Interviewer: The target is a WYL domain-containing protein from Sphingopyxis sp. GW247-27LB: MIAFSDDTYPLRFVYRNHRGETSEREARPMKIFFGSNEYHPEKQWPMEAFDLAKGDVSVFAMRDMLDMLP

The starting design is an antibody Fv, numbered sequentially along each chain: VH: QVQLVQSGAEVKKPGSSVKVSCKASGGTSSRLVISWVRQAPGQGLEWMGWIVISYGMTNYAQKFQGRVIITADESSNTAYMELNSLKSEDTAVYYCAKHTRVYDLENDDGDTSVLDIWGQGTMVTVSS VL: DIVLTQTPLSLPVSLGDQASISCRSSQSVVHSNGNTYLHWYLQKPGQSPKLLIYKVSNRASGVPDRFSGSGSGTDFTLKISRVEAEDLGVYFCSQFQYGGMFTFGAGTKLELK

A model of the two together, with the target as the first chain:
Amino acid sequence: MIAFSDDTYPLRFVYRNHRGETSEREARPMKIFFGSNEYHPEKQWPMEAFDLAKGDVSVFAMRDMLDMLP
Amino acid sequence: QVQLVQSGAEVKKPGSSVKVSCKASGGTSSRLVISWVRQAPGQGLEWMGWIVISYGMTNYAQKFQGRVIITADESSNTAYMELNSLKSEDTAVYYCAKHTRVYDLENDDGDTSVLDIWGQGTMVTVSS
Amino acid sequence: DIVLTQTPLSLPVSLGDQASISCRSSQSVVHSNGNTYLHWYLQKPGQSPKLLIYKVSNRASGVPDRFSGSGSGTDFTLKISRVEAEDLGVYFCSQFQYGGMFTFGAGTKLELK
């Protein structure tokens, strides 16, 4: 498990959603861990992050984070 | 459904501090984002900041930066708002409100958050 | 910060009137993804605010279709086609901007003449 501090810089990245569509995302990382959840039932490395555009916590599958942006 | 219950009314002197609590109960979600919003008598709403309860990550409105401290206790599912160096113009009802995500089923980018569940409010009166 | 300016601040009406409330932002509230995160809340006397409309024109659950929102860029309007007694209160526009911050307008009080 990797935990992040409150002053973490937002990450900008291209993300592939469950429909195979890609979009640019911006999120402040909070936690990365090995496991599964209801959205990603197979074991993997989910990243929990505050999704700045959505004003809420999102869970990103790290394997679907295709490109990091400056 | 989540319910937000706030601590009781407070009367404070200028220059002191106040700390208001907001306990979330009910519902099944473990990750809550809570905003604090105040309303002076006869006035509009002012957003003060939010916290992600389980992580303590915060963001503050510029007007309140340096005077407000928002904290949480994950074990009790409670958020706190502390406002320092109180002045008479800080007399207001202080609300906590839960972020609720509104999903856009056709466009992931279209999701947003709204404040749909509000606590009952806590009156803070600052008088000498 | 974005400033939301509402007009009018007070709107006296008779029941059955059409009402129109304006919200103007100090800068565009259109996100680079094309969405506009402009919302409307109603606060009835003695109550906490309640969501009416999200993303300019989408009615929240249970909100009657006599409420409609419109606008683009910096200029937004909430319309009530026929005012009912339950609609009285203070209407706030609000934005949720890129960066995870909320802003509220000053409010428009809808009240009987």

How does it sit?

Designer: Heavy-chain Val33, Trp50, Val52, Tyr55 and Met57 cover a hydrophobic patch formed by target Met30 and Phe50. CDR-H3 and the light chain flank the target's Ala53 to Gly55 turn. All structures and binding changes here are computed, with none confirmed by measurement.

Interviewer: What does heavy-chain Y55F do in CDR-H2?

Designer: It is expected to help, and is carried forward. Without its hydroxyl, the ring cannot hydrogen-bond to target Glu48, but it keeps Met30 and Lys31 and now also meets Phe4, Ser5 and Asp6. That broader contact probably outweighs the lost bond.

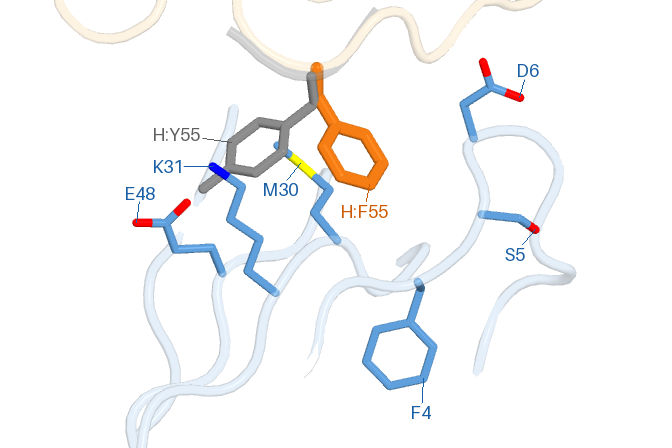
Heavy-chain Y55F near target Phe4, Met30 and Glu48, with the old side chain gray, the new one orange and target residues blue. The close-ups each come from a single predicted structure, whose polar contacts are dashed; some don't hold up in repeat predictions, and the text doesn't count them.

Interviewer: And heavy-chain V52W with T112Q?

Designer: They are expected to hurt badly, leaving no reliable binding pose. Val52 nestles against target Phe50 and Val57, while Thr112 only grazes Lys54. Tryptophan may be too bulky, though it isn't tried alone.

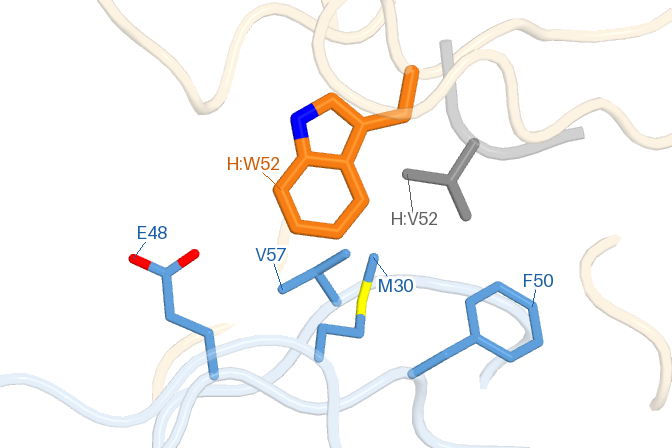
Heavy-chain V52W by target Phe50 and Val57.

Interviewer: What about heavy-chain V52S, M57A and L105W?

Designer: Again a large loss is expected, and the pose is uncertain. Val52 and Met57 cover target Phe50 and Met30, so shrinking both plausibly strips away hydrophobic contact. Leu105, whose backbone bonds to target Arg19, could also matter.

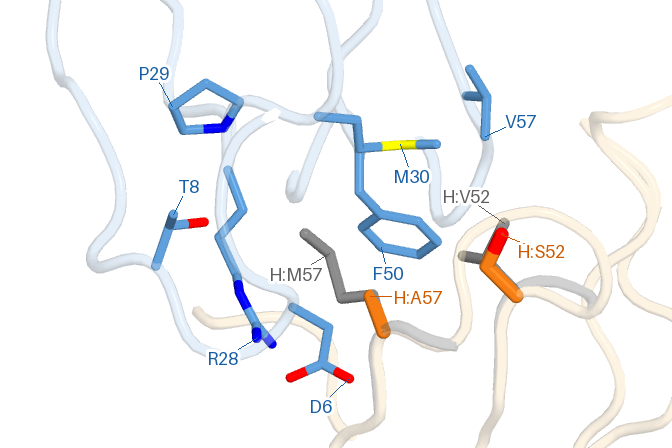
Heavy-chain M57A and V52S, laid onto the earlier pose, near target Met30 and Phe50.

Interviewer: How do heavy-chain R31K and F55I fare?

Designer: The pair is expected to hurt. Lys31 still touches target Val57 but lacks the salt bridge to Glu48 that Arg31 makes in the best design so far. Ile55 retains only target Met30 from the ring's wide footprint.

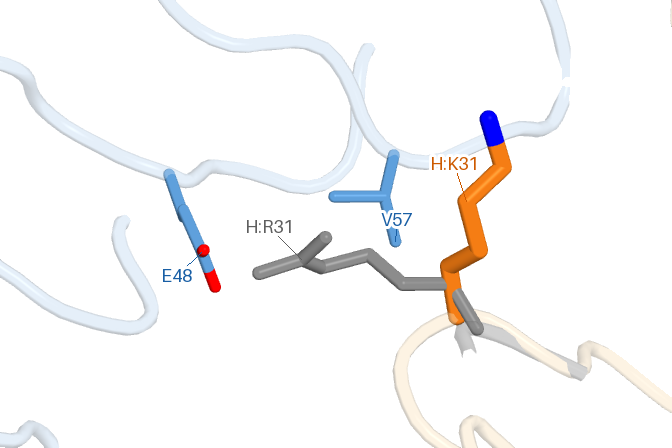
Heavy-chain R31K beside target Glu48 and Val57.

Interviewer: Suppose heavy-chain F55I comes with D108S instead?

Designer: That is also expected to hurt. Ile55 again reaches only target Met30. In CDR-H3, Ser108 preserves the hydrogen bond to target Asn17 but loses the backbone bond to Lys54. The shared mutation suggests that isoleucine replaces the ring poorly.

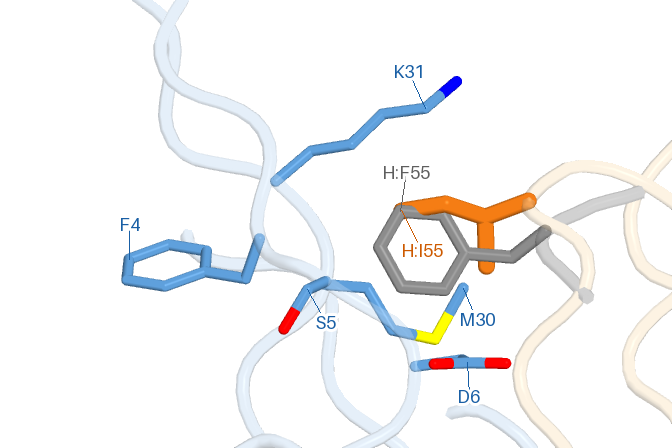
Heavy-chain F55I near target Phe4, Met30 and Lys31.

Interviewer: What about heavy-chain F55Y and D108E with light-chain F96L?

Designer: Together they are expected to help, making this the best design so far. Tyr55 regains target Glu48 but gives up Phe4 to Asp6, and Glu108 keeps the bonds to Asn17 and Lys54. Leu96 lies against target Lys54 and Gly55, while light-chain Tyr98 and Gly99 newly engage Leu52. The smaller leucine may let CDR-L3 settle closer, but no mutation is isolated.

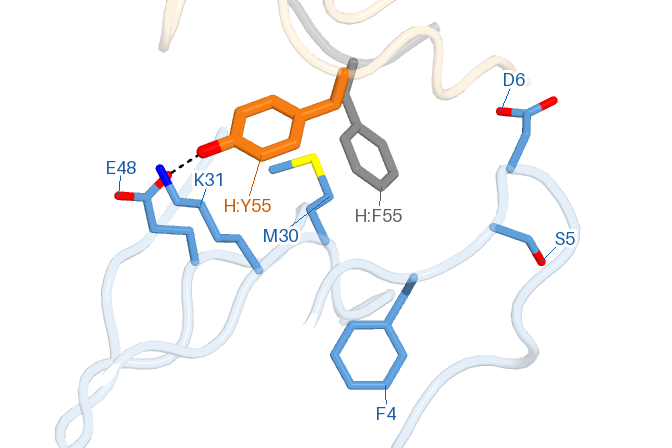
Heavy-chain F55Y among target Phe4, Met30 and Glu48.

Interviewer: And heavy-chain H99T and L105E with light-chain L96Y?

Designer: Expect these to hurt considerably. Thr99 loses histidine's hydrogen bond to the target's Gly55 backbone, and Glu105 loses the backbone link to Arg19. Tyr96 adds bonds to the target's Leu52 and Gly55 backbone, apparently too little to compensate.

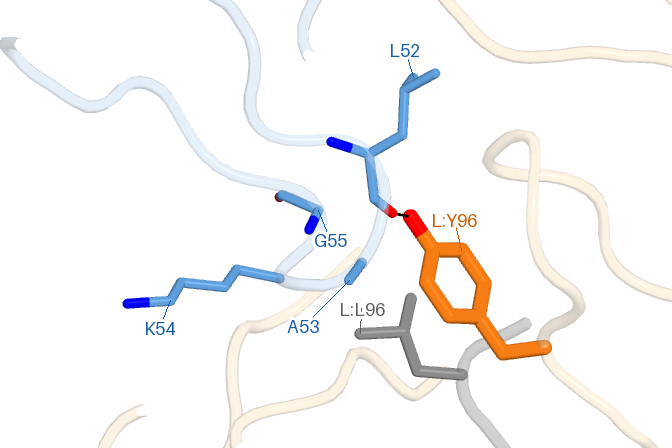
Light-chain L96Y against target Leu52 to Gly55.

Interviewer: What follows from heavy-chain G56D and D109N with light-chain L96P?

Designer: Little change is expected. Position 56 only brushes target Asp6 either way, and Asn109 still bonds to Ser23, though no longer to Lys54. Pro96 loses contact, but a salt bridge between heavy-chain Asp111 and target Lys54 may offset that.

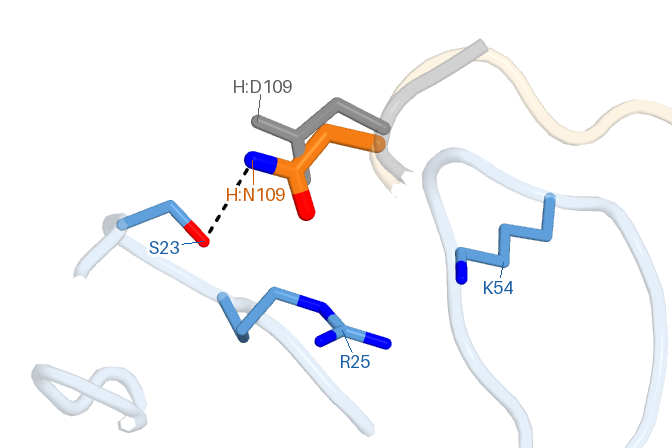
Heavy-chain D109N near target Ser23 and Lys54.

Interviewer: How about heavy-chain G56N, M57F and E108D?

Designer: Predicted binding stays about level. Asn56 remains peripheral, while Phe57 keeps target Arg28 and Met30 and spreads to Pro29 and Phe4 through Asp6. Asp108 gains a salt bridge to target Arg19 but sits near Glu21, a like charge. More contact need not mean improvement.

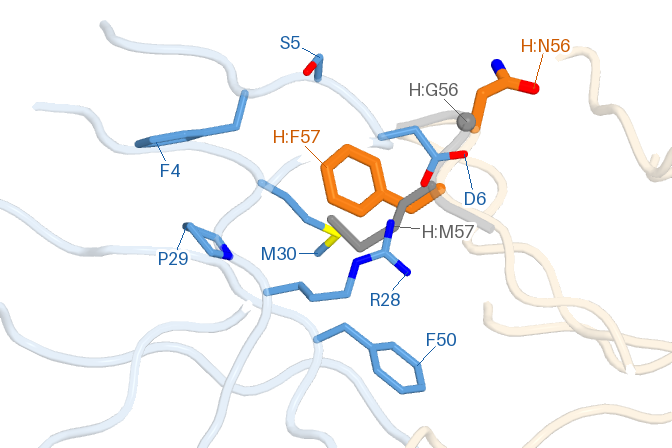
Heavy-chain M57F and G56N near target Asp6, Arg28 and Met30.

Interviewer: And heavy-chain Y55T and M57D with light-chain Y98L?

Designer: This design is expected to hurt severely. Thr55 loses target Lys31 and Glu48, Asp57 brings negative charge near Asp6, and Leu98 cannot make tyrosine's hydrogen bond to Glu26. Any of these could contribute.

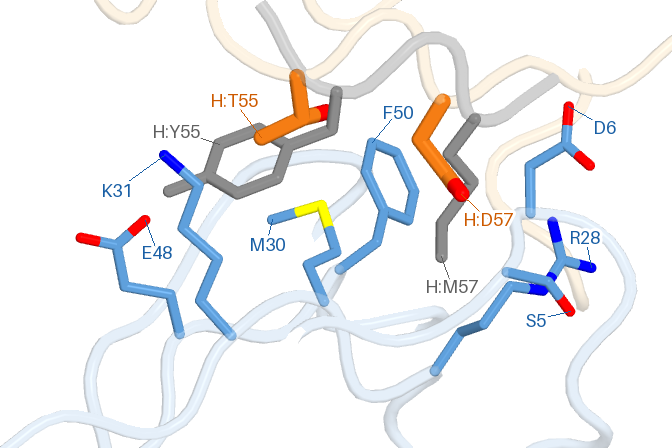
Heavy-chain M57D and Y55T near target Asp6, Met30 and Glu48.

Interviewer: What if heavy-chain Y55F accompanies light-chain L96W?

Designer: The expected effect is neutral. Phe55 trades target Glu48 for Ser5 and Asp6. Trp96 reaches target Phe50 and bonds to the Leu52 and Ala53 backbone, but light-chain Tyr98 and Gly99 let go of Leu52. Gains and losses may cancel.

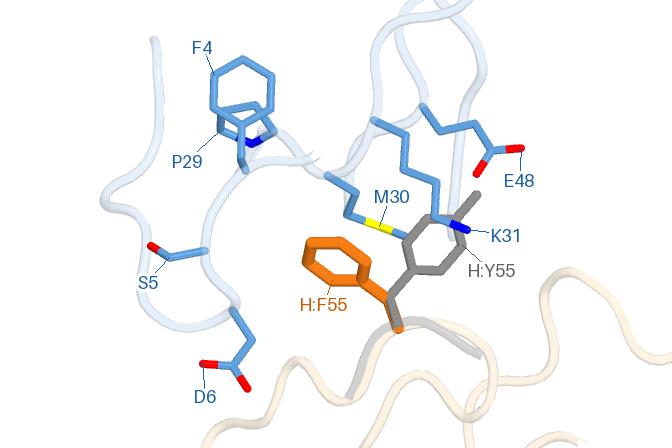
Heavy-chain Y55F near target Ser5, Asp6 and Met30.

Interviewer: What about heavy-chain R101K and D109E with light-chain G100L?

Designer: They are expected to hurt greatly, and no dependable pose emerges. In the best design so far, Arg101 bonds to target Asp56, Val57 and Ser58, Asp109 to Ser23, and Gly100 to the Leu52 backbone. Lysine may not sustain arginine's network, or leucine may distort CDR-L3.

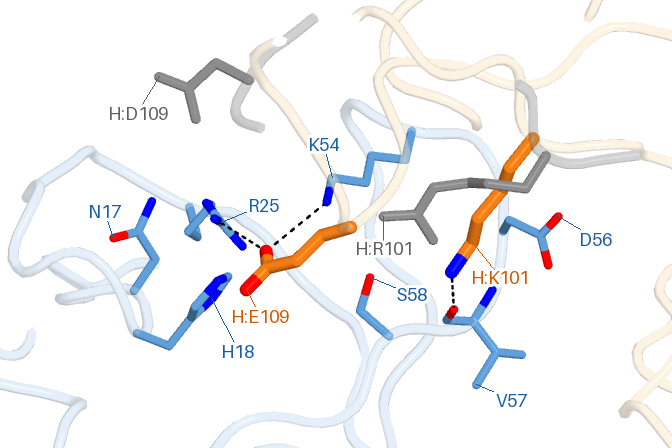
Heavy-chain R101K and D109E near target Lys54, Asp56 and Ser58.

Interviewer: And heavy-chain E108I alone?

Designer: No real difference is expected. Hydrogen bonds to target Asn17 and Lys54 give way to contact along Asn17, His18 and Arg19, so the position seems not to require a charge.

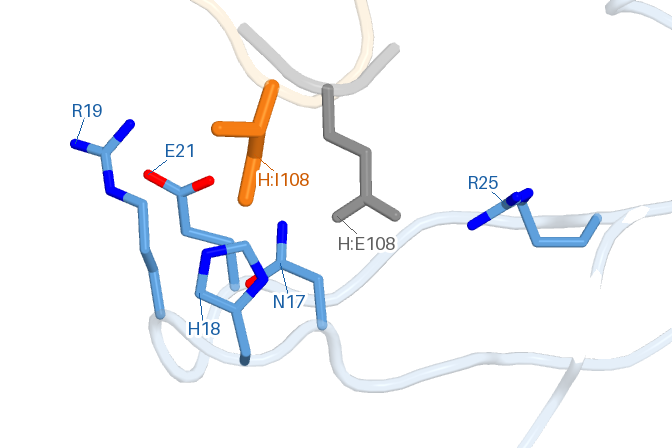
Heavy-chain E108I beside target Asn17 to Arg19.

Interviewer: What does heavy-chain T58K do?

Designer: It is expected to leave binding much the same. The backbone bond to target Arg28 persists, and lysine adds a salt bridge to Asp6. Water may compete for that pairing, limiting its worth.

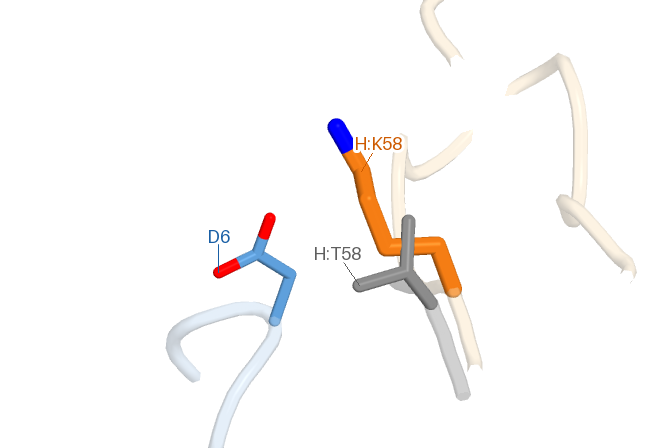
Heavy-chain T58K beside target Asp6.

Interviewer: And heavy-chain L105D with D109S?

Designer: The prediction is essentially unchanged. Position 105 loses target Arg19, and position 109 its bonds to Ser23 and Lys54, while heavy-chain Glu108 gains a salt bridge to Arg25. This stretch of CDR-H3 appears adaptable.

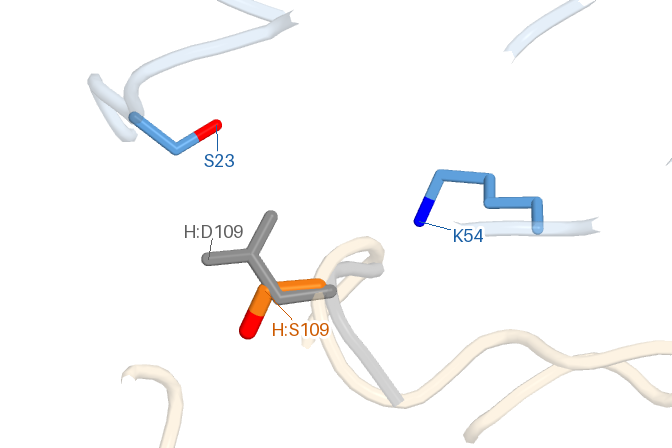
Heavy-chain D109S near target Ser23 and Lys54.

Interviewer: How about heavy-chain V52I and M57L?

Designer: These are expected to hurt. Ile52 touches the same residues as valine, but Leu57 leaves target Met30 for Asp6, and heavy-chain Thr58 loses its backbone bond to Arg28. Shape seems to matter here as well as hydrophobicity.

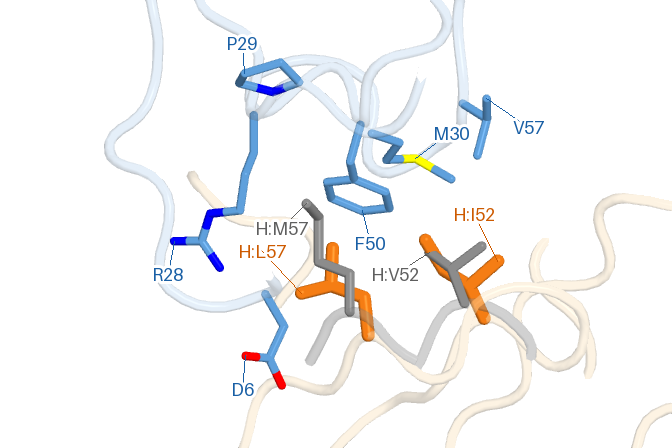
Heavy-chain M57L and V52I near target Arg28, Met30 and Phe50.

Interviewer: What about heavy-chain Y55F with light-chain Y37F?

Designer: The combination is expected to help, and is kept. Phe55 again exchanges the target Glu48 bond for contact with Phe4 through Asp6, and heavy-chain Glu108 pairs with target Arg25. Position 37, in CDR-L1, has no stable target contact before or after, so contacts cannot explain any part it plays.

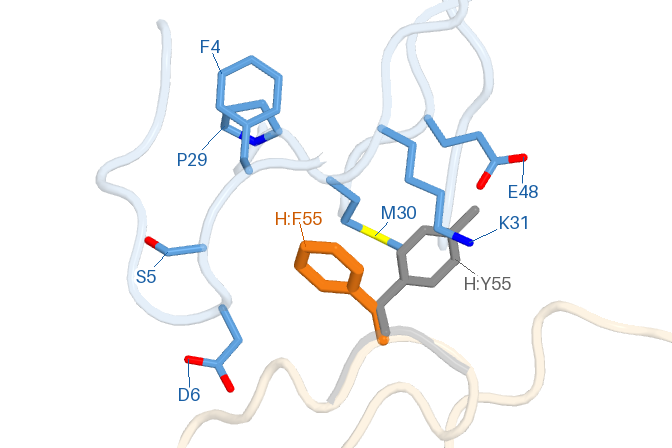
Heavy-chain Y55F near target Phe4, Asp6 and Met30.

Interviewer: Which design is best overall?

Designer: That last one, carrying heavy-chain Y55F and D108E with light-chain Y37F and F96L: VH: QVQLVQSGAEVKKPGSSVKVSCKASGGTSSRLVISWVRQAPGQGLEWMGWIVISFGMTNYAQKFQGRVIITADESSNTAYMELNSLKSEDTAVYYCAKHTRVYDLENEDGDTSVLDIWGQGTMVTVSS VL: DIVLTQTPLSLPVSLGDQASISCRSSQSVVHSNGNTFLHWYLQKPGQSPKLLIYKVSNRASGVPDRFSGSGSGTDFTLKISRVEAEDLGVYFCSQLQYGGMFTFGAGTKLELK

It is predicted to bind far better than the start, with moderate confidence in its interface.

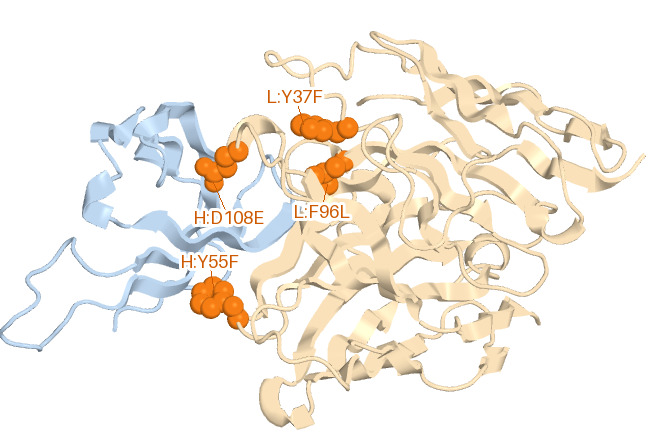
The final complex, with the target pale blue, the binder pale orange and side chains that differ from the start as orange spheres.

Interviewer: What does this target want from a binder?

Designer: The predictions favor well-fitted hydrophobic cover over target Met30 and Phe50: heavy-chain Val33 and Trp50, a compact valine at 52, an aromatic ring at 55, preferably phenylalanine, and methionine or perhaps phenylalanine at 57. They favor keeping heavy-chain Arg31 by target Glu48 and Arg101 by Asp56. Around the target's Leu52 to Gly55 turn, the best design uses hydrogen bonds from heavy-chain His99 and Ser113 and light-chain Gly99 and Gly100, with light-chain Leu96 alongside and Tyr98 reaching to Glu26.

Heavy-chain 56, 58, 105, 108 and 109 look more forgiving, and extra salt bridges there bring no clear predicted gain. The predictions argue against resizing heavy-chain 52, removing the ring at 55, or putting a small or acidic residue at 57, although those warnings all come from mutations made in combination.